User: What surface does this 66-residue minibinder cover on its target, a bacterial PIN domain-containing protein?

Target sequence: MSANGLLIDTHVLLWELMDSPRLSPDHRRALDSDVPKFVSAATIWEIAIKSAIGKLRMPNRLLEVLAESDIEGLLIRAEHAMQCALLPRHHGDPFDRMLIAQARLEGLTILTIDRAFRDYDVAVV

Starting binder: MSEEEEARAVLAFMLETLEEYLRRGEIDEETYRKFVAIAREGVKGEGISLEDLRAIFEKFASQDFR

A model of the two together, with the target as the first chain:
């Protein structure tokens, strides 16, 4: 597990915030630890889009709940966006590529259930 | 990297996500244009913050999108 902290993907984030039993034991142990925890602005953007088109049910007061949590926001910076554009397109999801770029540049471990992240050189739980 | 270049890079990523959704047929042209306008309003130099996205998110919640 990376010493710099955790970067939480969309599903893991929503399950944590809803206290869902779908959250895996490994992810729960990571989230219960004292390491810094981050959610990307890219993930919030993804949630907003998917909610607006009916693909995701938005939790009530998502940003307020995040502000009250120990999960910190991670900005999208130009460096992240440029590295994202250079990543191999093993699949076409730009949100996943952004998380990979941020995790590599910031030294973070991604919490996700999506095995596609393992096709990249990045720490995954 | 200058603040202007940083804002352009972040916006390019956001537009790429919307273009991908348009290409997949997940959103129509009208919805795409609305989201593009919202993205352009939300991007600031040095990147995009959760507070910037809060403003974007509140716009989505007040509109009927497809």
């Amino acid at each position: 597990m990376s010493a710099n902290g955790l970067l939480i993907d969309t599903h893991v984030l929503l399950w944590e915030l809803m206290d869902s039993p779908r959250l895996s034991p490994d992810h729960r142990r990571a989230l219960d630890s004292d390491v810094p925890k981050f959610v990307s602005a890219a993930t919030i953007w993804e949630i907003a889009i998917k909610s607006a088109i009916g693909k995701l049910r938005m939790p009530n007061r998502l940003l307020e709940v995040l502000a009250e949590s120990d999960i910190e926001g991670l900005l999208i910076r130009a460096e992240h966006a440029m590295q994202c554009a250079l990543l191999p397109r093993h699949h076409g999801d730009p949100f996943d590529r952004m998380l990979i770029a941020q995790a590599r540049l910031e030294g973070l471990t991604i919490l996700t259930i999506d095995r596609a992240f393992r096709d990249y050189d990045v720490a995954v739980v | 990297m200058s603040e202007e270049e940083e804002a352009r890079a972040v916006l390019a990523f956001m537009l790429e996500t919307l273009e991908e959704y348009l290409r997949r047929g997940e959103i129509d042209e009208e919805t795409y244009r609305k989201f593009v306008a919202i993205a352009r309003e939300g991007v600031k130099g040095e990147g995009i913050s959760l507070e910037d996205l809060r403003a974007i998110f509140e716009k989505f919640a007040s509109q009927d999108f497809r």

Model: It covers a mostly helical, largely nonpolar surface, running from target Trp45, Ala48 and Ile49 across to Ile76, Pro94, Phe95 and Met98, with the charged Lys55, Arg89 and Arg97 alongside. The binder meets it with three helices and their loops. All structures and binding outcomes here are computer predictions, not measurements.

User: The first trial is F13M. Binder Phe13, in helix 1, touches target Ala42, Ile76, Cys84, Pro94 and Met98. What's the mutation likely to do to binding?

Model: Likely diminish it. Methionine keeps only Ile76 and Met98 from that patch, and binder Glu16 loses its salt bridges to target Arg89 and Arg97. A flexible chain probably fills this site less well than a broad ring. The start remains the working design.

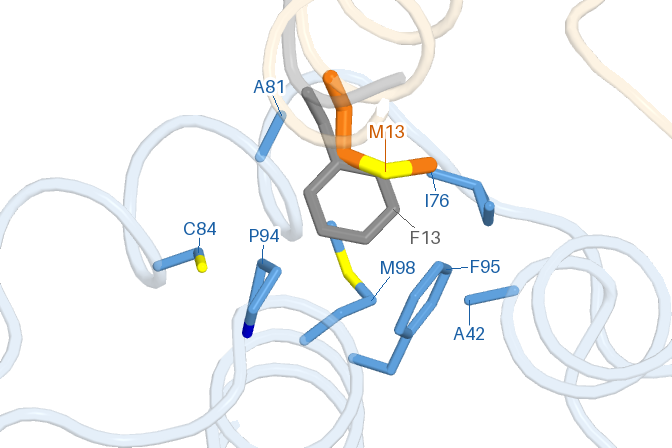
F13M among target Ala42, Ile76, Cys84, Pro94 and Met98, with the old side chain gray, the new one orange and target residues blue. In every panel, a dashed line is a polar contact in that particular model; the text follows the consensus of the predictions, so the two can differ.

User: Binder Gly45 sits in a loop, with no lasting target contact. Is the G45P variant better, worse or a tie?

Model: Better, by prediction, so G45P enters the working design. Proline makes no lasting contact either, but binder Phe35 gains target Ala48 and binder Ile38 gains target Trp45, while helix 3 loses some contacts. Proline restricts the backbone, so it may help by shaping the loop.

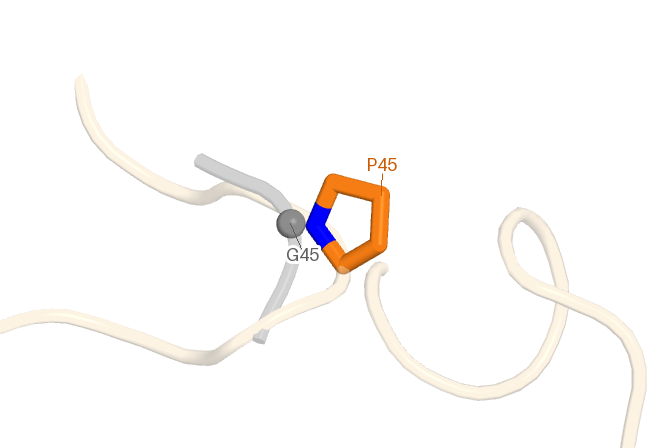
G45P, with no target residue near enough to be drawn.

User: Binder Phe35 in helix 2 touches target Trp45, Ala48, Ile49 and Ala52. The binder's loop residue Ser49 grazes target Ala41 and Leu75, and its Leu53 in helix 3 meets target Ala41, Ile44 and Trp45. Is F35L+S49Y+L53F harmful or helpful?

Model: Harmful, the model suggests. Tyr49 rests against target Leu75, but Leu35 only brushes target Trp45, and Phe53 loses it. Thinner cover over that helix may be responsible, though no single mutation can be blamed.

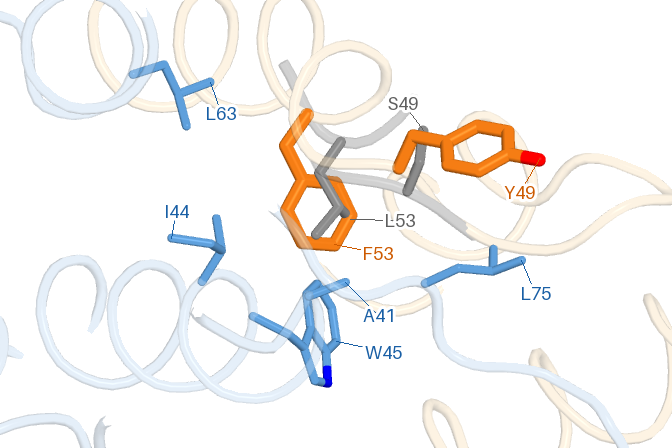
L53F and S49Y beside target Ala41, Ile44, Trp45 and Leu75.

User: Binder Tyr21, in helix 1, lies against target Ile49, Lys50 and Phe95. What should I expect from Y21F?

Model: Likely no real change in predicted binding, so tyrosine stays. Phenylalanine holds the same neighbours and adds target Ile53, suggesting that the hydroxyl contributes little.

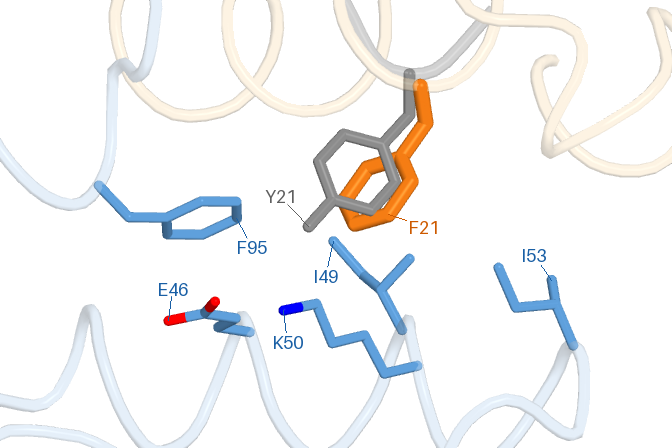
Y21F beside target Ile49, Lys50, Ile53 and Phe95.

User: Binder Met14, also in helix 1, leans on target Trp45. How would you tag M14Q: better, worse or tie?

Model: Worse, as modelled. Glutamine still reaches Trp45, but binder Ile38 loses that ring, and the backbone hydrogen bond between binder Ile48 and target Ile76 disappears. A polar amide probably suits this nonpolar cluster less than methionine does.

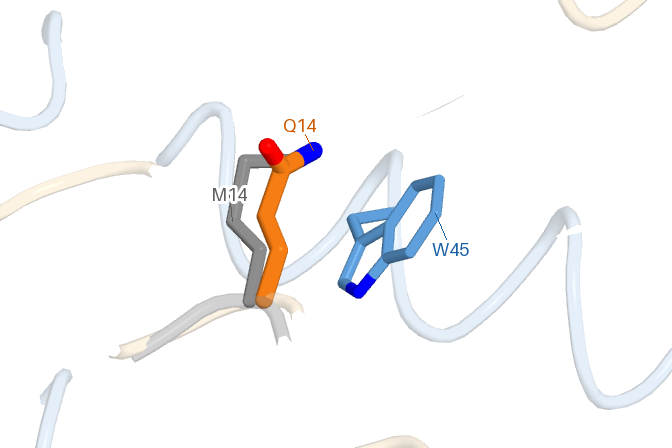
M14Q next to target Trp45.

User: Does L18F hurt or help? Binder Leu18, in helix 1, contacts target Trp45 and Ile49.

Model: It is predicted to hurt a great deal. Phenylalanine keeps both partners, but binder Thr17 loses its hydrogen bond to target Trp45, and binder Val10 leaves target Arg77 and Ala78. The larger ring may disturb how helix 1 sits.

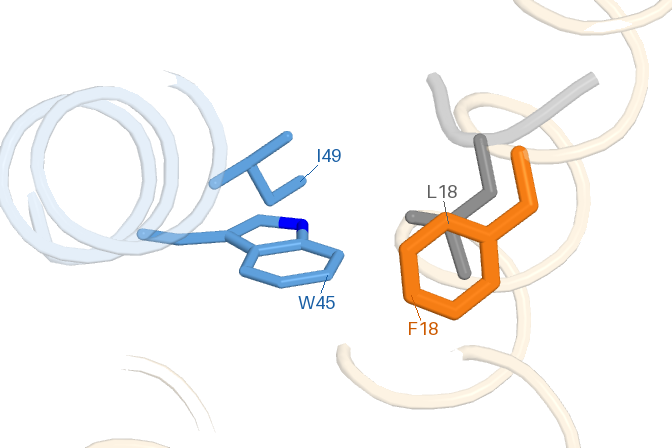
L18F against target Trp45 and Ile49.

User: Binder Arg24, in helix 1, just skims target Gly92. What's R24K likely to do?

Model: Likely nothing, according to the prediction, and arginine stays. Lysine finds no persistent partner. The swap preserves the charge at a position that seems peripheral.

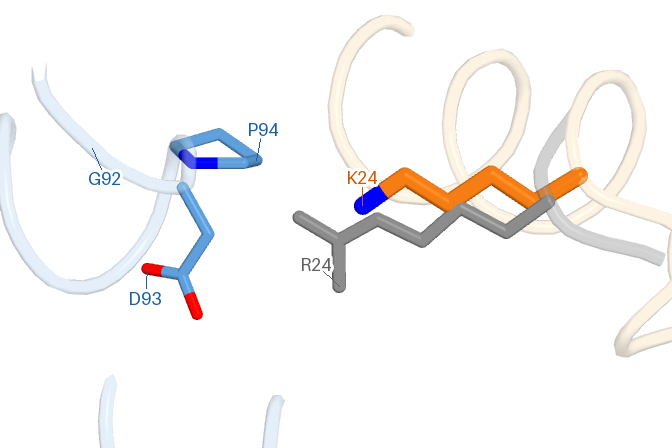
R24K near target Gly92, Asp93 and Pro94.

User: In binder helix 1, Glu6 touches target Ala78, and Phe13 fills the patch around target Ile76 and Met98. The binder's loop residue Ile27 meets target Ile53. Is E6A+F13H+I27K better, worse or a tie?

Model: Far worse in the prediction. The binder cannot be placed reliably, so there are no new contacts to interpret. Making two nonpolar contact residues polar or charged could be the cause, but the mutations aren't separated.

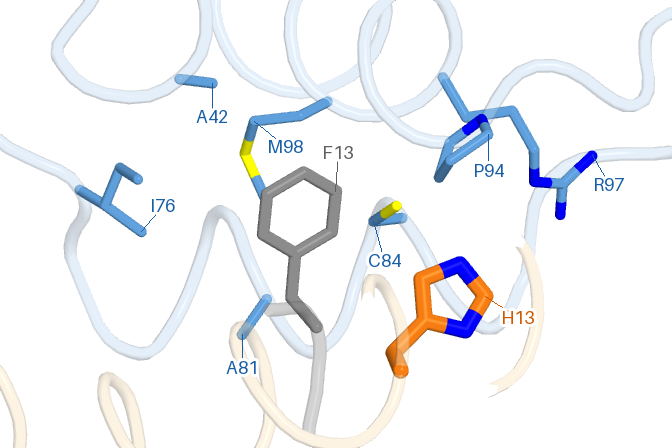
F13H with target Ala42, Ile76, Cys84, Pro94 and Met98.

User: Is L53Y harmful or helpful, given that binder Leu53 touches target Ala41, Ile44 and Trp45?

Model: Harmful, going by the model. Tyrosine retains only Trp45, and binder Ile48 loses its backbone bond to target Ile76. Phenylalanine here also shed a contact, so the space may fit leucine better than an aromatic ring.

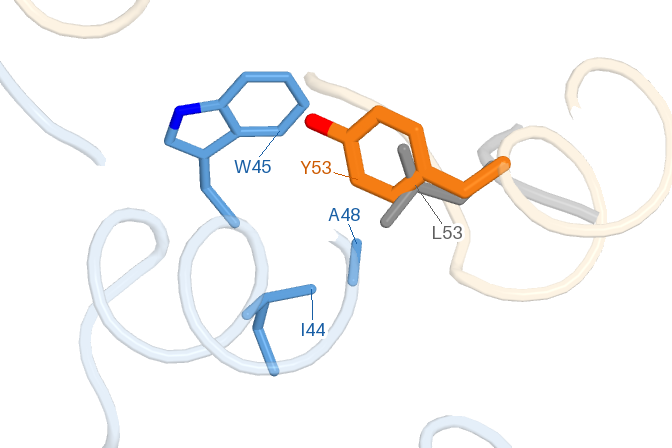
L53Y near target Ile44, Trp45 and Ala48, with the old binder laid onto the new pose.

User: In binder helix 1, Val10 touches target Ile76, Arg77 and Ala78, while Thr17 hydrogen-bonds to target Trp45 and contacts it, Pro94 and Phe95. The binder's loop residue Ile48 holds target Ile76 through packing and that backbone bond. How is V10M+T17I+I48W likely to affect binding?

Model: It is expected to diminish it sharply. The binder shifts: Met10 meets target Leu75 and Ile76, Ile17 keeps only target Pro94 and Phe95, and Trp48 moves to target Ala41 and Leu75. Both hydrogen bonds are gone. The combined bulk plausibly prevents the earlier fit.

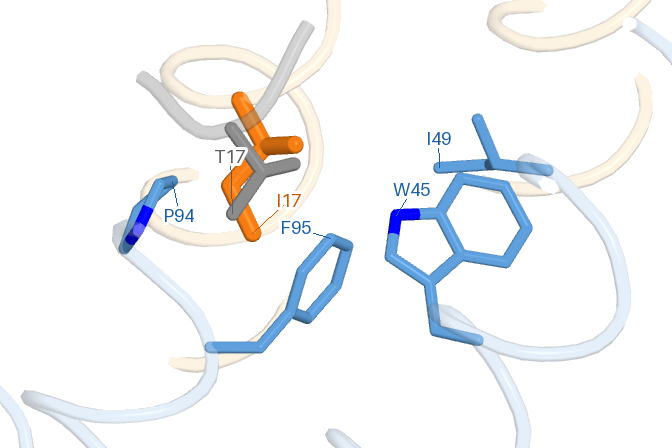
T17I among target Trp45, Ile49, Pro94 and Phe95.

User: Binder Tyr21 and Phe35 both touch target Ile49 and its neighbours, and binder Gly47, in a loop, brushes target Leu75 and Ile76. Which tag fits Y21Q+F35I+G47V: better, worse or tie?

Model: Worse, by a wide computed margin, and no dependable arrangement of the complex emerges. Removing two aromatic rings or restricting a loop glycine might each matter, but there are no contacts to settle it.

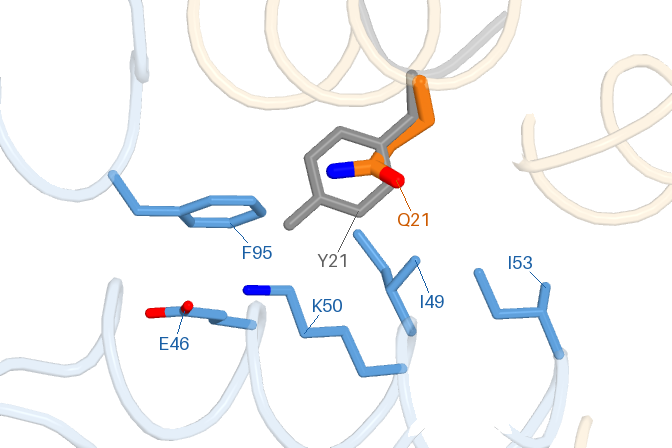
Y21Q with target Ile49, Lys50, Ile53 and Phe95.

User: I48A changes the binder loop residue paired with target Ile76. Harmful or helpful?

Model: Harmful, it appears from the model. Alanine only grazes target Ala41 and Leu75, and both the packing and the backbone bond with Ile76 vanish. Alanine has the same backbone groups, so isoleucine's side chain probably holds them in position.

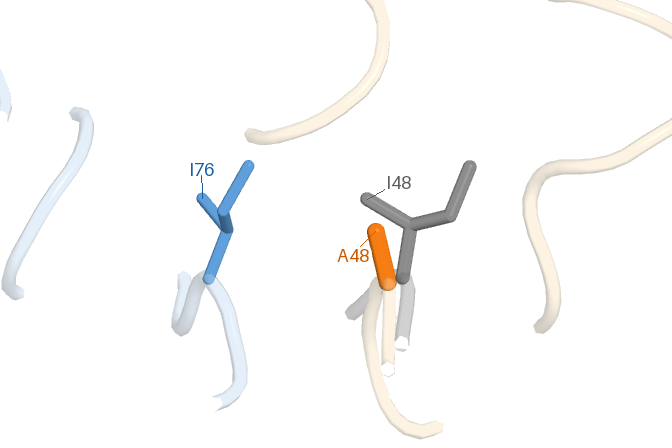
I48A beside target Ile76.

User: Along binder helix 1, Phe13 occupies the patch around target Ile76, Glu20 has no stable partner, and Tyr21 touches target Ile49, Lys50 and Phe95. What's F13Q+E20Q+Y21H likely to do?

Model: Likely reduce predicted binding greatly. Gln13 meets target Ala81, Cys84 and Met98, Gln20 reaches target Pro94, and His21 keeps only target Ile49. Smaller, more polar replacements for two rings probably cover too little nonpolar surface.

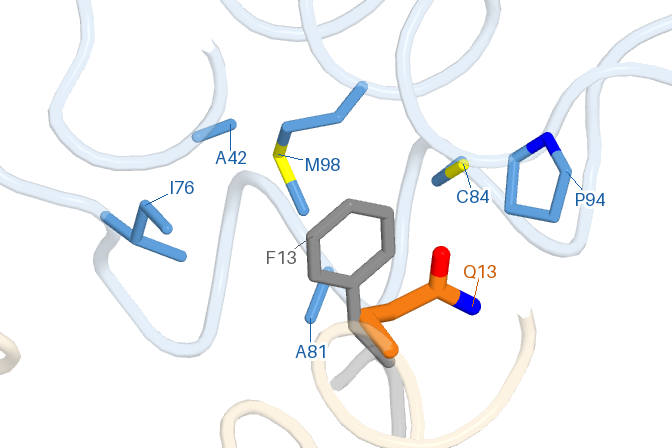
F13Q, from the combined variant, with target Ile76, Ala81, Cys84 and Met98.

User: Binder Met14 and Phe35 share target Trp45, and binder Leu50, in helix 3, touches target Ala41, Ile44 and Gly73. Better, worse or tie for M14H+F35I+L50N?

Model: Much worse, as computed, with the binder's position left uncertain. Disrupting nonpolar contacts on all three helices at once is a plausible cause, though the individual effects are unknown.

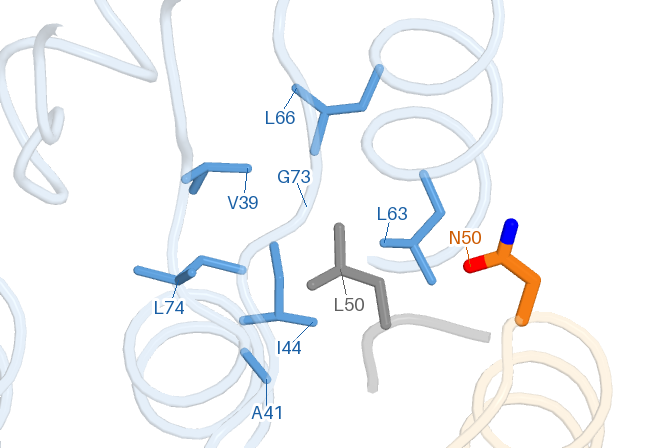
L50N near target Ala41, Ile44 and Gly73, with the variant laid onto the earlier design's pose.

User: Would M14Q+E20K+L50A help or harm? Binder Met14 touches target Trp45, binder Glu20 lacks a steady contact, and binder Leu50 sits against target Ala41, Ile44 and Gly73.

Model: The prediction is severe harm, again without a trustworthy placement. M14Q alone costs less, so shortening Leu50, reversing the charge at position 20, or both probably add to the damage.

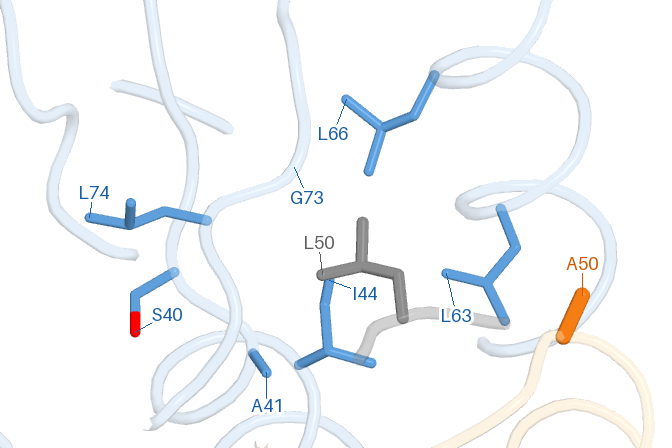
L50A near target Ala41, Ile44 and Gly73, with the variant superimposed on the earlier design's pose.

User: What's F13Q likely to do alone, replacing the binder ring that touches target Ala42, Ile76, Cys84, Pro94 and Met98?

Model: Likely weaken modelled binding. Glutamine contacts target Ala81, Cys84 and Met98 but misses the rest, and binder Glu16 loses its salt bridge to target Arg97. As with methionine, the ring's breadth seems to be missed. F13Q+E20Q+Y21H fares worse still, which implies a further cost from its other mutations.

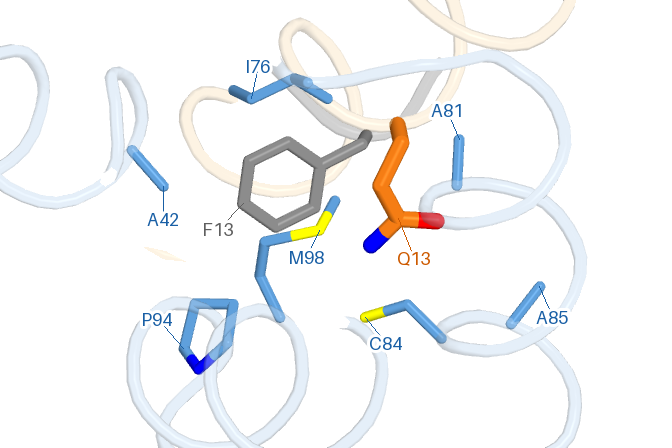
F13Q alone, among target Ala42, Ile76, Ala81, Cys84, Pro94 and Met98.

User: Binder Glu6 touches target Ala78, binder Thr17 hydrogen-bonds to target Trp45 beside Pro94 and Phe95, and binder Glu20 has no regular partner. Tag E6Q+T17A+E20D as better, worse or tie.

Model: Far better, by prediction, and all three join G45P in the working design. Gln6 keeps target Ala78, Ala17 touches only target Phe95, and Asp20 remains unpaired. Target Trp45 now hydrogen-bonds to the backbone of binder Met14. A smaller residue at 17 may let the ring approach the helix, but no variant isolates which mutation brings the gain.

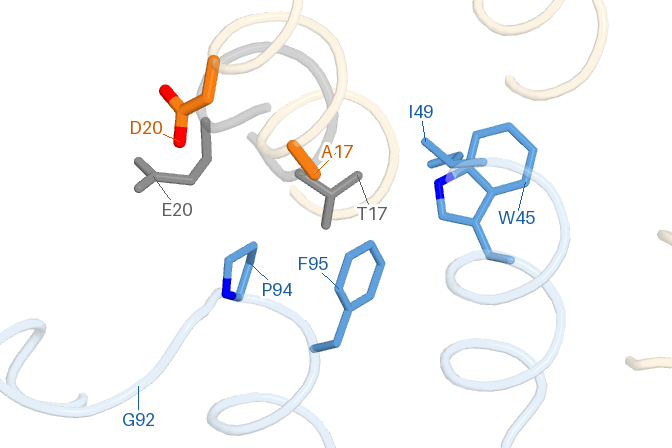
T17A and E20D with target Trp45, Gly92, Pro94 and Phe95.

User: Binder Ile38, in helix 2, rests on target Trp45. Is I38M harmful or helpful?

Model: Helpful, the model indicates, so the working design takes it. Methionine keeps that contact, and binder Phe57 gains target Ile44. An unbranched chain may settle more easily around the ring, though the contacts change too little to say.

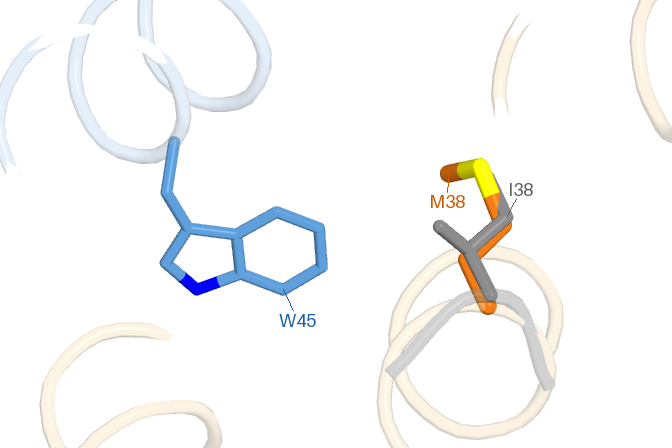
I38M against target Trp45.

User: What's F35M likely to do to binding? Binder Phe35 still touches target Trp45, Ala48, Ile49 and Ala52.

Model: Likely diminish it substantially, as computed, so phenylalanine stays. Methionine reaches the same residues, while binder Phe57 loses target Trp45 and binder Glu16 loses target Pro94. Those changes hardly explain so large a drop. A rigid, flat ring may simply fit more closely.

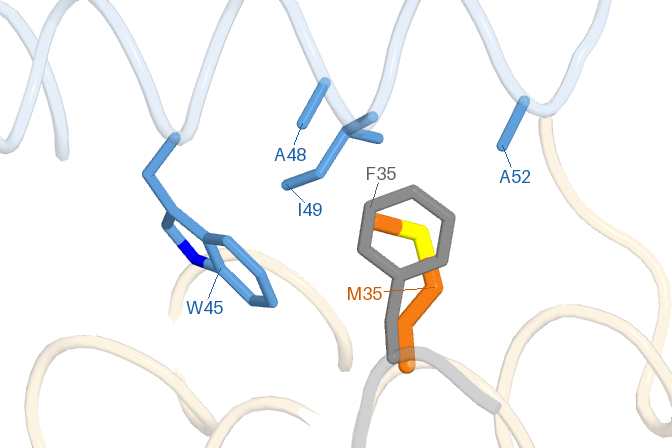
F35M beside target Trp45, Ala48, Ile49 and Ala52.

User: Which design comes out best overall?

Model: The one carrying E6Q+T17A+E20D+I38M+G45P. It is predicted to be far better than the start, with a confidently modelled interface.

Its sequence: MSEEEQARAVLAFMLEALEDYLRRGEIDEETYRKFVAMAREGVKPEGISLEDLRAIFEKFASQDFR

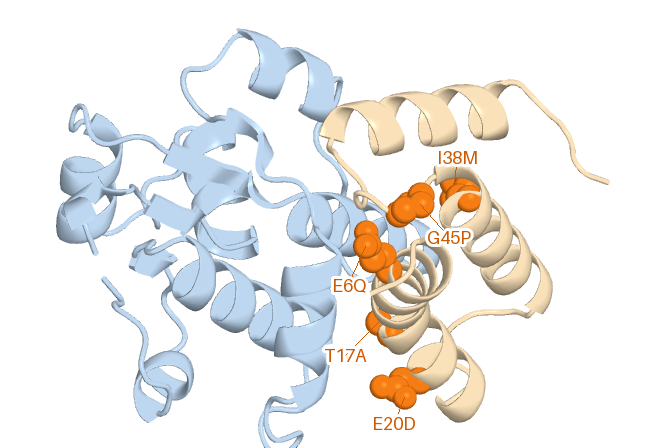
The whole final complex, with the target pale blue, the binder pale orange and side chains that differ from the start as orange spheres.

User: What does this target want from a binder?

Model: The predictions favor close nonpolar packing around target Trp45 and its helix, supplied by binder Met14, Leu18, Phe35, Met38 and Leu53. They favor phenylalanine at binder 13, for the patch around target Ile76 and Met98, and isoleucine at binder 48, apparently to support the backbone bond to target Ile76. Proline is preferred to glycine at binder loop position 45, and binder Ala17 is favored together with Gln6 and Asp20.

Binder position 21 accepts tyrosine or phenylalanine, and 24 accepts arginine or lysine. The best design also keeps its Leu50 against target Ile44, and salt bridges from its Glu16 to target Arg89 and Arg97 and from its Glu26 to target Lys55, though none of these is tested alone.

The predictions argue against aromatic rings at binder 18 and 53, methionine in place of the rings at 13 and 35, glutamine at 13 or 14, and alanine at 48. On this surface they favor side chains that match each site's size and shape as well as its nonpolar character.